Substitutions in a nanobody directed at an actinomycete DUF402 protein

The target was a DUF402 domain-containing protein from Actinomycetes: MTRWFRTYWDEEDIWFYFEVDADGWVNRQVELRGPDGIPIVAASLTEWQQAQAAGRLSQYEATYGLTAESPVQEWDGYEPHALTAAEFEDVWNRARRHLRSNH

The starting binder was a nanobody (VHH): QVQLQESGGGLVQAGGSLRLSCAKSGRDVIIKAMGWFRQAPGKEREFVAAIDLPTDSTNYADSVKGRFTILRDKGMNTAYLQMNSLEPEDTAVYYCAASRRLFAPPSSYGFWGQGTQVTVSS

Modelled complex:
């Protein structure tokens, strides 16, 4: 079952938003930085794999960033805040528009 | 640009201790993990330890568990490797590395220091 949550990294003032599959792998990740929530990452594992296969990985990562590469059950030391699918999708769409426009 | 500079290497007797430091500079890339790798002469570089910066979660190679500790200073750009109960087999050049990925696997480390020599005499 797919689930969504966010967690905060105070040192860099970053909110991480995660979409996670039933096996605990991150499918999509958003990172918003600062009090204005400026998107710095909005990456999809599927798109990353497609960019790698197309030989465009460097361009993809420069524009959209990277997802986490381990399942969330291996994670420790964070405080998850549950989200609905709609809440995640709104954040995803705004972050993707921002990163496409500013690249 | 991320720049990594190791220090603290040297010669130590077997059973002794040593602390390595890695200073990170360059502020235009968000680093999410820092780690230590080592390479003995004629061998491939191997993973030693890593810390995930948002959570302080740590991971260790089996060969160093219980003897080595990765640490960092919150708010400062420094990671450490505390090495206790050193053995001659720990002799290697130790490299600091950094990654842009959360919970980065060894293959995802893209920023590297120049290395510092650790020599453990019997």
């Amino acid at each position: 079952m797919t689930r969504w949550f966010r967690t905060y990294w105070d040192e860099e003032d970053i909110w991480f938003y995660f979409e996670v599959d039933a096996d605990g792998w991150v499918n999509r990740q958003v990172e918003l930085r600062g009090p204005d929530g400026i998107p710095i990452v909005a990456a999809s594992l599927t798109e990353w794999q497609q960019a790698q296969a197309a030989g465009r990985l460097s361009q993809y990562e420069a524009t959209y960033g990277l997802t986490a590469e381990s399942p969330v059950q291996e994670w420790d030391g964070y405080e998850p805040h549950a989200l609905t699918a709609a809440e995640f999708e709104d954040v995803w769409n705004r972050a993707r528009r921002h990163l496409r426009s500013n690249h | 640009q991320v720049q990594l500079q190791e220090s603290g290497g040297g010669l130590v007797q077997a059973g002794g201790s040593l602390r390595l430091s890695c200073a990170k500079s360059g502020r235009d890339v968000i680093i999410k993990a820092m780690g230590w790798f080592r390479q003995a002469p004629g061998k491939e570089r191997e993973f030693v330890a890593a810390i995930d910066l948002p959570t302080d979660s740590t991971n260790y190679a089996d060969s160093v568990k219980g003897r080595f500790t990765i640490l960092r200073d919150k708010g400062m750009n420094t990671a450490y490797l505390q090495m206790n109960s050193l053995e001659p087999e720990d002799t290697a050049v130790y490299y600091c590395a950094a990654s842009r990925r959360l919970f980065a696997p060894p293959s995802s480390y893209g920023f590297w220091g120049q290395g510092t020599q650790v020599t453990v005499s019997s």

All structures and effects on binding were computed rather than measured. Numbering is sequential along each chain, not by an antibody scheme.

The site combined an aromatic strand surface with acidic surroundings. Binder Ile30, Lys32, Leu53, Pro54 and Leu102, drawn from all three complementarity-determining regions (CDRs), covered target Trp9, Ile14, Phe16 and Phe18. CDR3 and CDR2 also met the target loop region spanning Leu66 to Tyr78, while framework Arg72, Lys74 and Gly75 gathered around target Glu11. Each round modified the best design so far, termed the reference.

Round 1. Ser57→Thr and Phe103→His changed a CDR2 serine that grazed target Asp76 and a CDR3 ring that rested on target Trp75. The pair was predicted to diminish binding sharply and was dropped. No reliable pose emerged. The more polar histidine may have been a poorer partner for tryptophan, although its effect was not isolated.

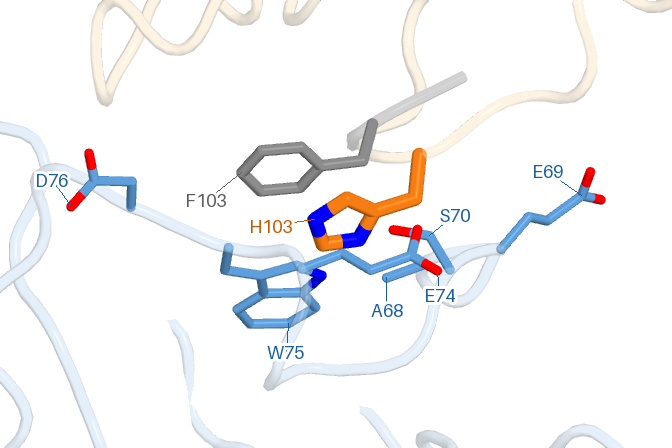
Phe103→His overlaid on the reference pose, with the old side chain gray, the new one orange and target residues, including Ser70 and Trp75, blue. The close-ups each come from a single predicted structure, whose polar contacts are dashed; the text goes by what most predictions agree on, which may be fewer bonds.

Round 2. Phe103→Thr, Pro105→Asn and Ser108→Arg all lay in CDR3, where Phe103 met target Trp75, Pro105 lay against target Glu69 and Ser108 brushed that glutamate. Predicted affinity was far lower, and the binder could not be placed with confidence. Losing both an aromatic contact and a rigid proline could have loosened the loop.

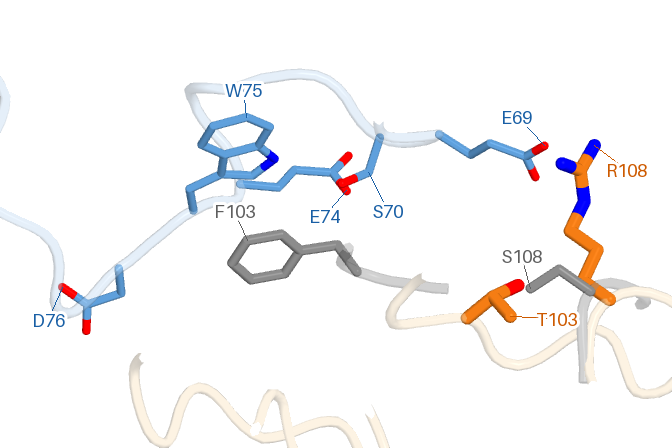
Phe103→Thr and Ser108→Arg on the reference pose, with target Glu69 and Trp75.

Round 3. Pro54→Val, Ser57→Arg and Leu102→Tyr were combined. Pro54 had touched target Trp9 and Phe16, Ser57 had skimmed target Asp76, and Leu102 had sat among target Phe16, Phe18 and Ala68. The set was predicted to be very harmful and gave no dependable complex. Tyrosine was possibly too large for the space leucine had occupied.

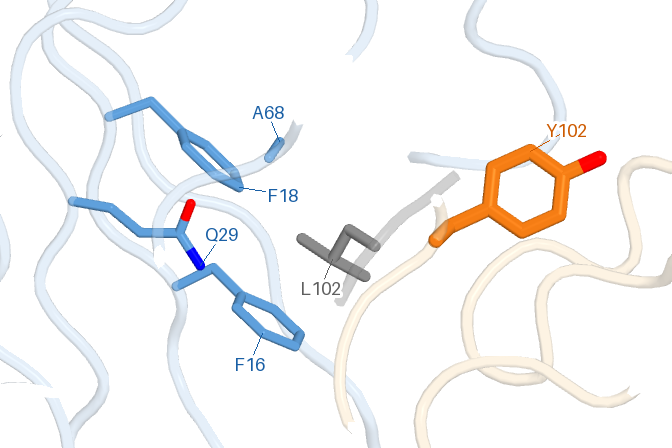
Leu102→Tyr on the reference pose, with target Phe16, Phe18 and Ala68.

Round 4. Ile31→Thr altered a CDR1 residue at the edge of target Trp9, and Arg100→Leu a CDR3 residue lying on target Leu66. Predicted affinity fell steeply. The binding geometry was uncertain, and the modest original contacts did not explain so large a loss.

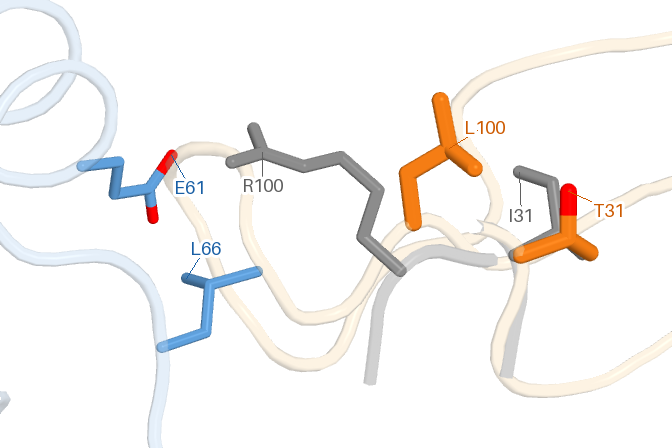
Arg100→Leu and Ile31→Thr on the reference pose, with target Glu61 and Leu66.

Round 5. Leu102→Thr shortened the side chain contacting target Phe16, Phe18 and Ala68, while Ser108→Leu replaced a marginal neighbor of target Glu69. Together they were predicted to diminish binding greatly, leaving no trustworthy pose. The short, β-branched threonine may have failed to reach the rings, and leucine offered a carboxylate no polar partner.

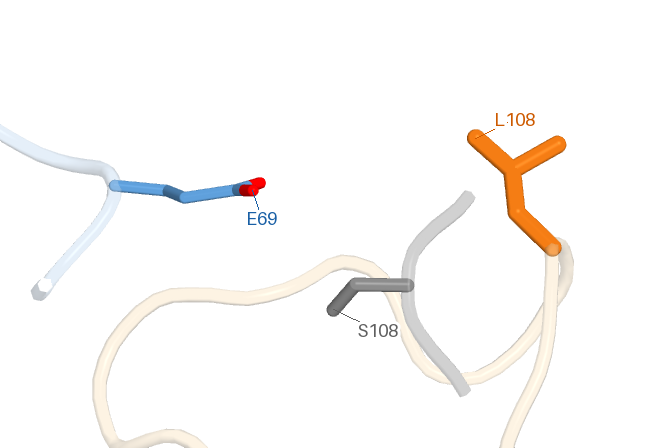
Ser108→Leu on the reference pose, with target Glu69.

Round 6. Pro54→Gly removed a ring that lay on target Trp9 and Phe16, and Leu102→Phe enlarged the residue facing target Phe16, Phe18 and Ala68. Predicted affinity was much lower, and new contacts could not be assigned reliably. A more flexible CDR2 or crowding at binder position 102 could have been responsible.

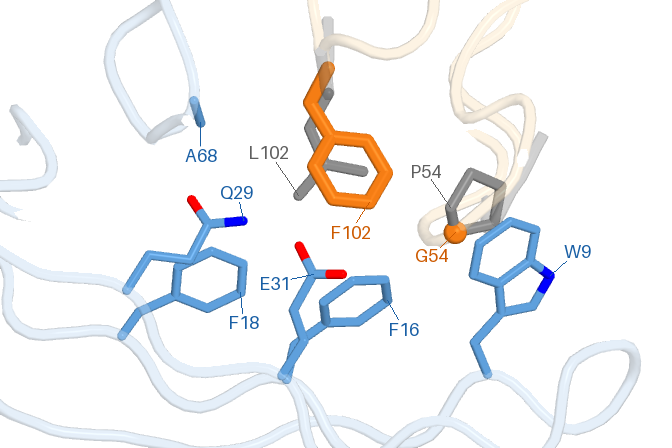
Leu102→Phe and Pro54→Gly, with target Trp9, Phe16 and Phe18.

Round 7. Ile30→Leu and Leu53→Val reshaped two side chains on target Trp9, with Ile30 also reaching target Ile14 and Arg33. Although conservative, the substitutions were predicted to be severely harmful. The lack of a convincing pose suggested that this surface depended on shape as well as hydrophobicity. The starting design remained the reference.

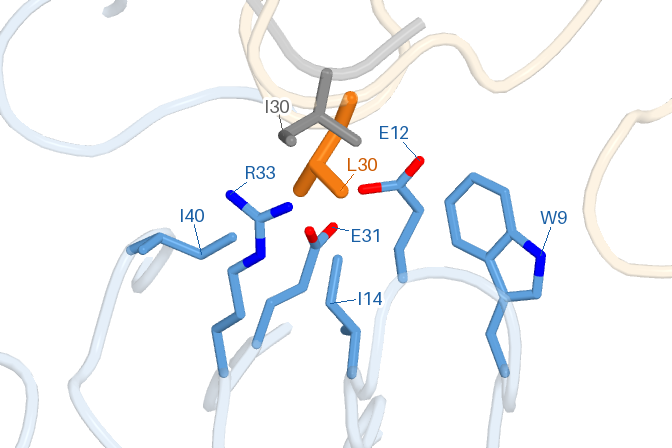
Ile30→Leu on the reference pose, with target Trp9, Ile14 and Arg33.

Round 8. Asp52→Asn and Asp56→Asn in CDR2, with Ser107→Glu in CDR3, changed residues that had no persistent target contact. They were predicted to boost binding and were carried forward. Of the three, only Asn56 reached the target, lightly, at Asp76. Binder Lys74 gained a salt bridge to target Asp10, while binder Thr55, Arg100 and Arg101 lost contact with target Gly77, Leu66 and Trp48, respectively. Neutralizing two CDR2 charges may have eased repulsion from the acidic site, but no single substitution could be credited.

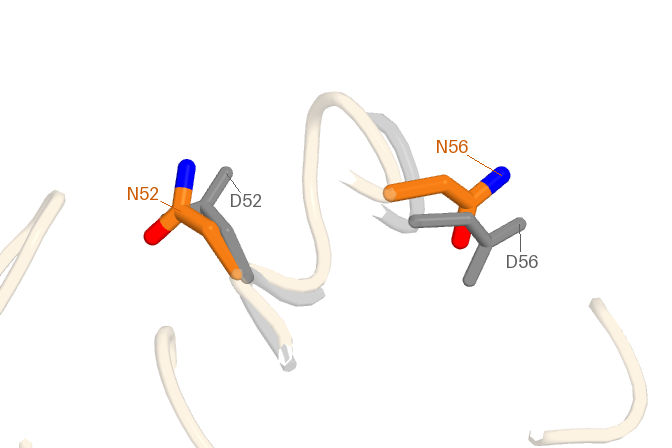
Asp56→Asn and Asp52→Asn, with no target residue near enough to be drawn.

Round 9. Leu53→Asp was paired with Leu102→Phe. Leu53 had rested on target Trp9, and Leu102 had contacted target Phe16, Phe18 and Ala68 while sharing a backbone hydrogen bond with target Glu69. Predicted affinity dropped far below that of the new reference, and no credible pose was found. A carboxylate against tryptophan was plausibly costly, and phenylalanine may again have been too bulky.

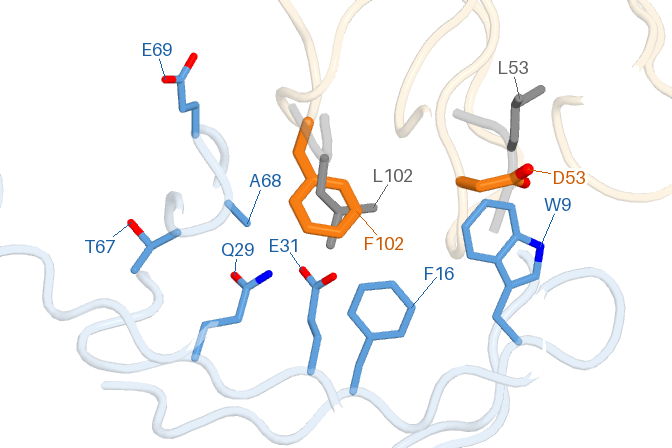
Leu102→Phe and Leu53→Asp, with target Trp9, Phe16 and Ala68.

Round 10. Ile31→Val, Leu53→Pro and Asn56→Glu replaced, respectively, a light and a firmer contact with target Trp9 and a light one with target Asp76. The combination was predicted to be strongly harmful. Val31 and Pro53 kept their predecessors' contacts, and Glu56 grazed target Asp76 and Gly77. However, binder Lys74 lost its bridge to target Asp10, and binder Leu102 left target Phe16. Proline may have distorted CDR2, and glutamate may have restored repulsion.

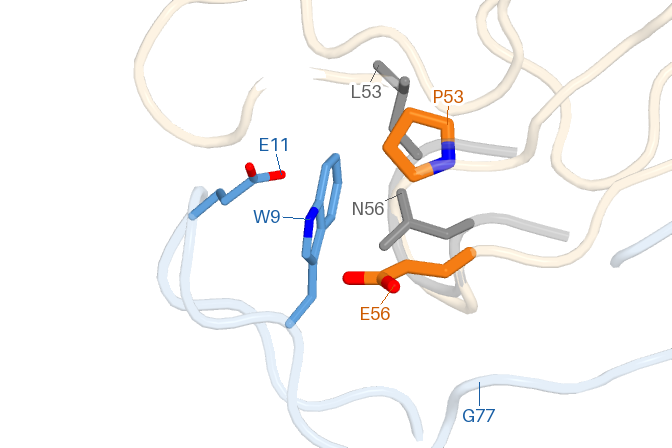
Leu53→Pro and Asn56→Glu, with target Trp9, Glu11 and Gly77.

Round 11. Ser57→Glu changed a serine that by now hydrogen-bonded to both the backbone and side chain of target Asp76, and Pro105→Ile a proline lying on target Glu69. Predicted affinity was higher, and this variant became the reference. Glu57 lay against target Trp75 and Asp76, retaining the bond to the latter's backbone. Ile105 kept the packing and bonded to target Glu69 through its backbone. Binder Arg101 gained a bond to the target Thr67 backbone but lost its salt bridge to target Glu61. Binder Ser108 also bonded to target Glu69, and binder Thr55 regained target Gly77. The backbone NH at position 105, which proline lacks, was a plausible contributor.

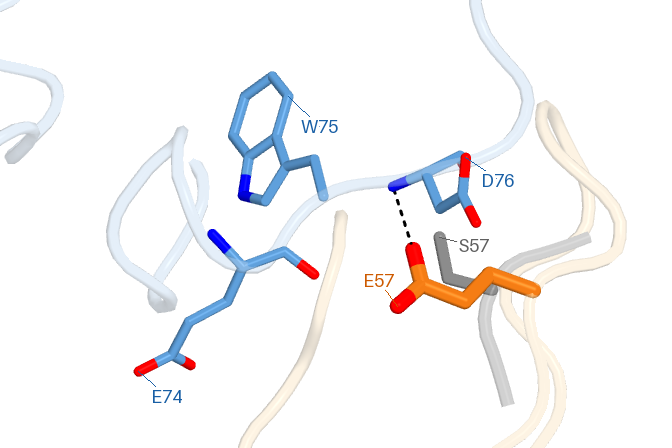
Ser57→Glu, with target Glu74, Trp75 and Asp76.

Round 12. Glu57→Ser reverted the residue lying on target Trp75 and Asp76, and Leu102→Gln made the residue among target Phe16, Phe18 and Ala68 polar. The pair was predicted to be helpful and was adopted. Ser57 recovered both bonds to target Asp76. Gln102 gave up target Phe18 but kept the other packing and its backbone bond to target Glu69. Binder Phe103 gained a backbone-to-backbone bond with target Ser70, and binder Lys32 reached target Trp9. The benefit could have come from removing a negative charge beside an aspartate, from flexible glutamine letting CDR3 settle, or both.

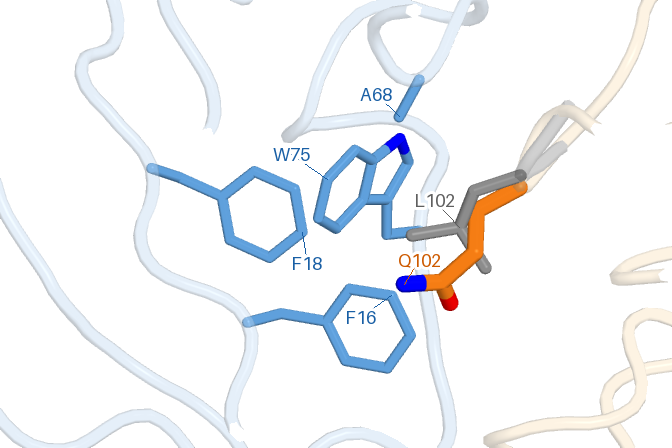
Leu102→Gln, with target Phe16, Phe18, Ala68 and Trp75.

Round 13. Ser57→Val replaced the hydroxyl at target Asp76. Arg101→Leu replaced a CDR3 residue that lay along target Leu66, bonded to the target Thr67 backbone and formed a salt bridge with target Glu69. These changes were predicted to diminish binding markedly. Both new side chains still packed, but without the polar bonds. Binder Arg100 lost a recovered contact with target Leu66, and binder Phe103 its backbone pairing with target Ser70. Nonpolar contact apparently could not substitute for bonding to these acidic residues.

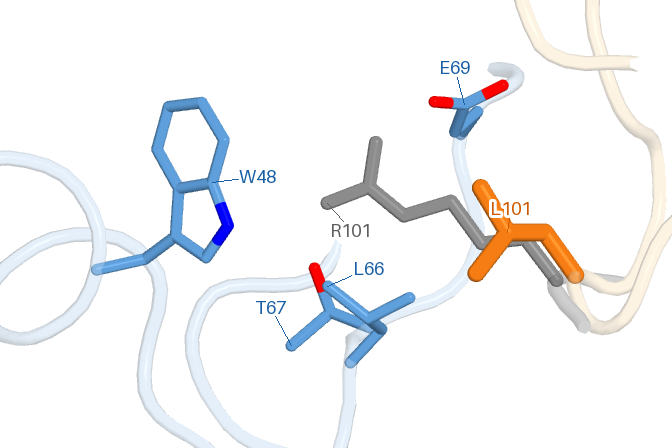
Arg101→Leu, with target Trp48, Leu66, Thr67 and Glu69.

Round 14. Leu53→Trp enlarged a partner of target Trp9, and Phe103→Gly truncated the residue that met target Trp75 and bonded through its backbone to target Ser70. Predicted affinity was far lower. Trp53 stayed on target Trp9, but Gly103 only brushed target Glu69 and Ser70. Binder Gln102 lost target Phe16, and binder Thr55 shifted from target Gly77 to Trp75. The phenyl ring had probably helped hold CDR3 in place.

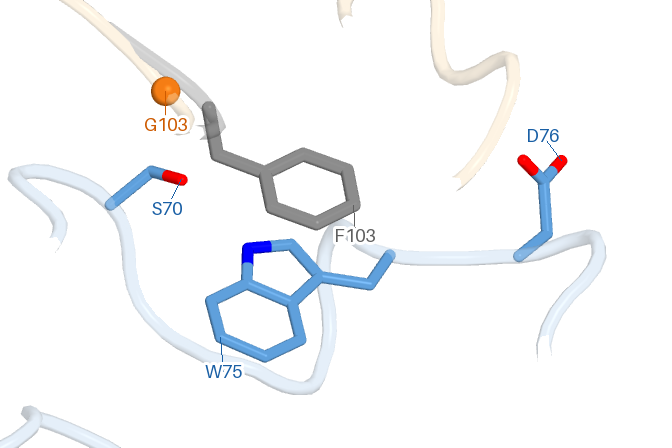
Phe103→Gly, with target Ser70, Trp75 and Asp76.

Round 15. Pro54→Ala altered the contact with target Trp9 and Phe16, and Ser57→Arg the hydrogen-bonding partner of target Asp76. The result was a large predicted loss of binding. Ala54 retained both aromatic contacts, whereas Arg57 lay on target Glu74 and Asp76 without hydrogen bonds. Binder Leu53 gained a backbone bond to target Trp9 and binder Arg101 a bridge to target Glu61, but binder Phe103 lost its backbone pairing with target Ser70. Serine's precise fit may have mattered more than complementary charge.

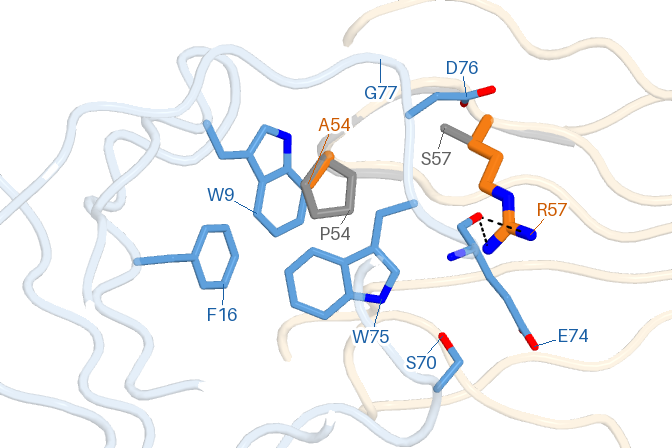
Ser57→Arg and Pro54→Ala, with target Trp9, Phe16, Glu74 and Asp76.

Round 16. Lys32→Ser, Ser57→Val and Ser108→Arg were made together. Lys32 had lain across target Trp9 and Phe16 and paired with target Glu31, while the serines had bonded to target Asp76 and Glu69, respectively. The set was predicted to be highly harmful. Ser32 scarcely reached target Trp9, and Val57 merely packed against target Trp75 and Asp76. Arg108 met target Trp48 and bridged to target Glu69. Binder Phe103 traded its bonds to target Ser70 for packing, and binder Arg100 left target Leu66. The new salt bridge seemingly could not offset the losses.

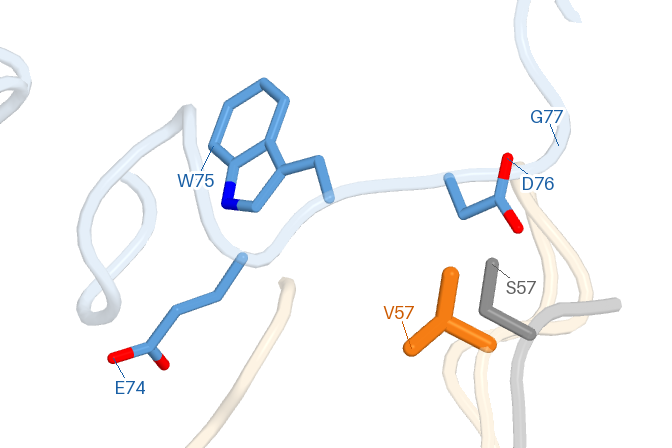
Ser57→Val, with target Trp75, Asp76 and Gly77.

Round 17. Lys32→Val, Pro54→Gly and Arg100→Lys changed one residue in each CDR. The first two had shared target Trp9 and Phe16, Lys32 had also bridged to target Glu31, and Arg100 had touched target Leu66. Predicted affinity was much lower, with no well-defined pose. Loss of the salt bridge and poorer coverage of the aromatic surface were possible causes.

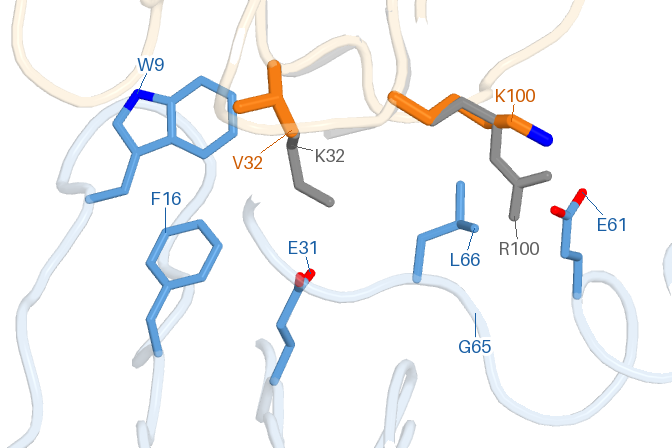
Arg100→Lys and Lys32→Val on the reference pose, with target Trp9, Phe16, Glu31 and Leu66.

The best design was that of round 12, whose predicted affinity was far higher than at the start and whose interface was modelled with confidence. It carried Asp52→Asn, Asp56→Asn, Leu102→Gln, Pro105→Ile and Ser107→Glu.

Its sequence was: QVQLQESGGGLVQAGGSLRLSCAKSGRDVIIKAMGWFRQAPGKEREFVAAINLPTNSTNYADSVKGRFTILRDKGMNTAYLQMNSLEPEDTAVYYCAASRRQFAIPESYGFWGQGTQVTVSS

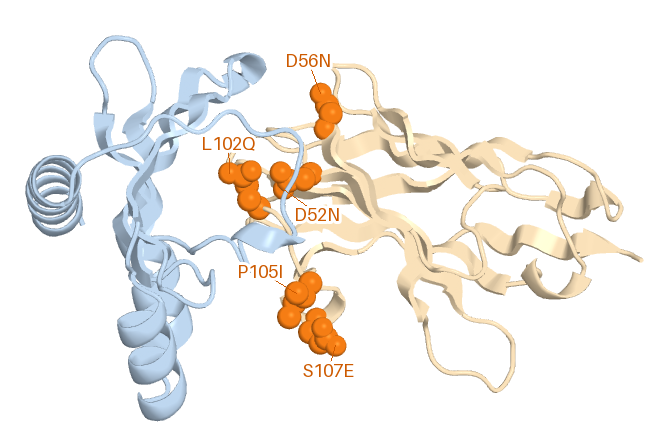
The final complex, with the target pale blue, the binder pale orange and side chains that differ from the start as orange spheres.

Because every round combined substitutions, preferences at single positions remained inferences. On the aromatic surface around target Trp9 and Phe16, the predictions favored keeping the nonpolar shapes of binder Ile30, Leu53 and Pro54, together with Lys32, which both packed and paired with target Glu31. Framework Arg72, Lys74 and Gly75 held target Glu11 but were never varied.

Along the target loop, the predictions favored hydrogen bonding supported by packing. On the binder, this meant a small hydroxyl at 57 for target Asp76, arginine at 101 for target Thr67 and Glu69, glutamine or leucine at 102, and phenylalanine at 103 for target Trp75. Isoleucine at 105, with its free backbone NH, and serine at 108 completed the bonding to target Glu69, and neutral amides were preferred at 52 and 56. The predictions disfavored combinations that put acidic residues at binder positions 53 or 56, aromatic rings or threonine at 102, or smaller residues at 103, or that replaced the polar groups at 32, 57 and 101 with hydrocarbon.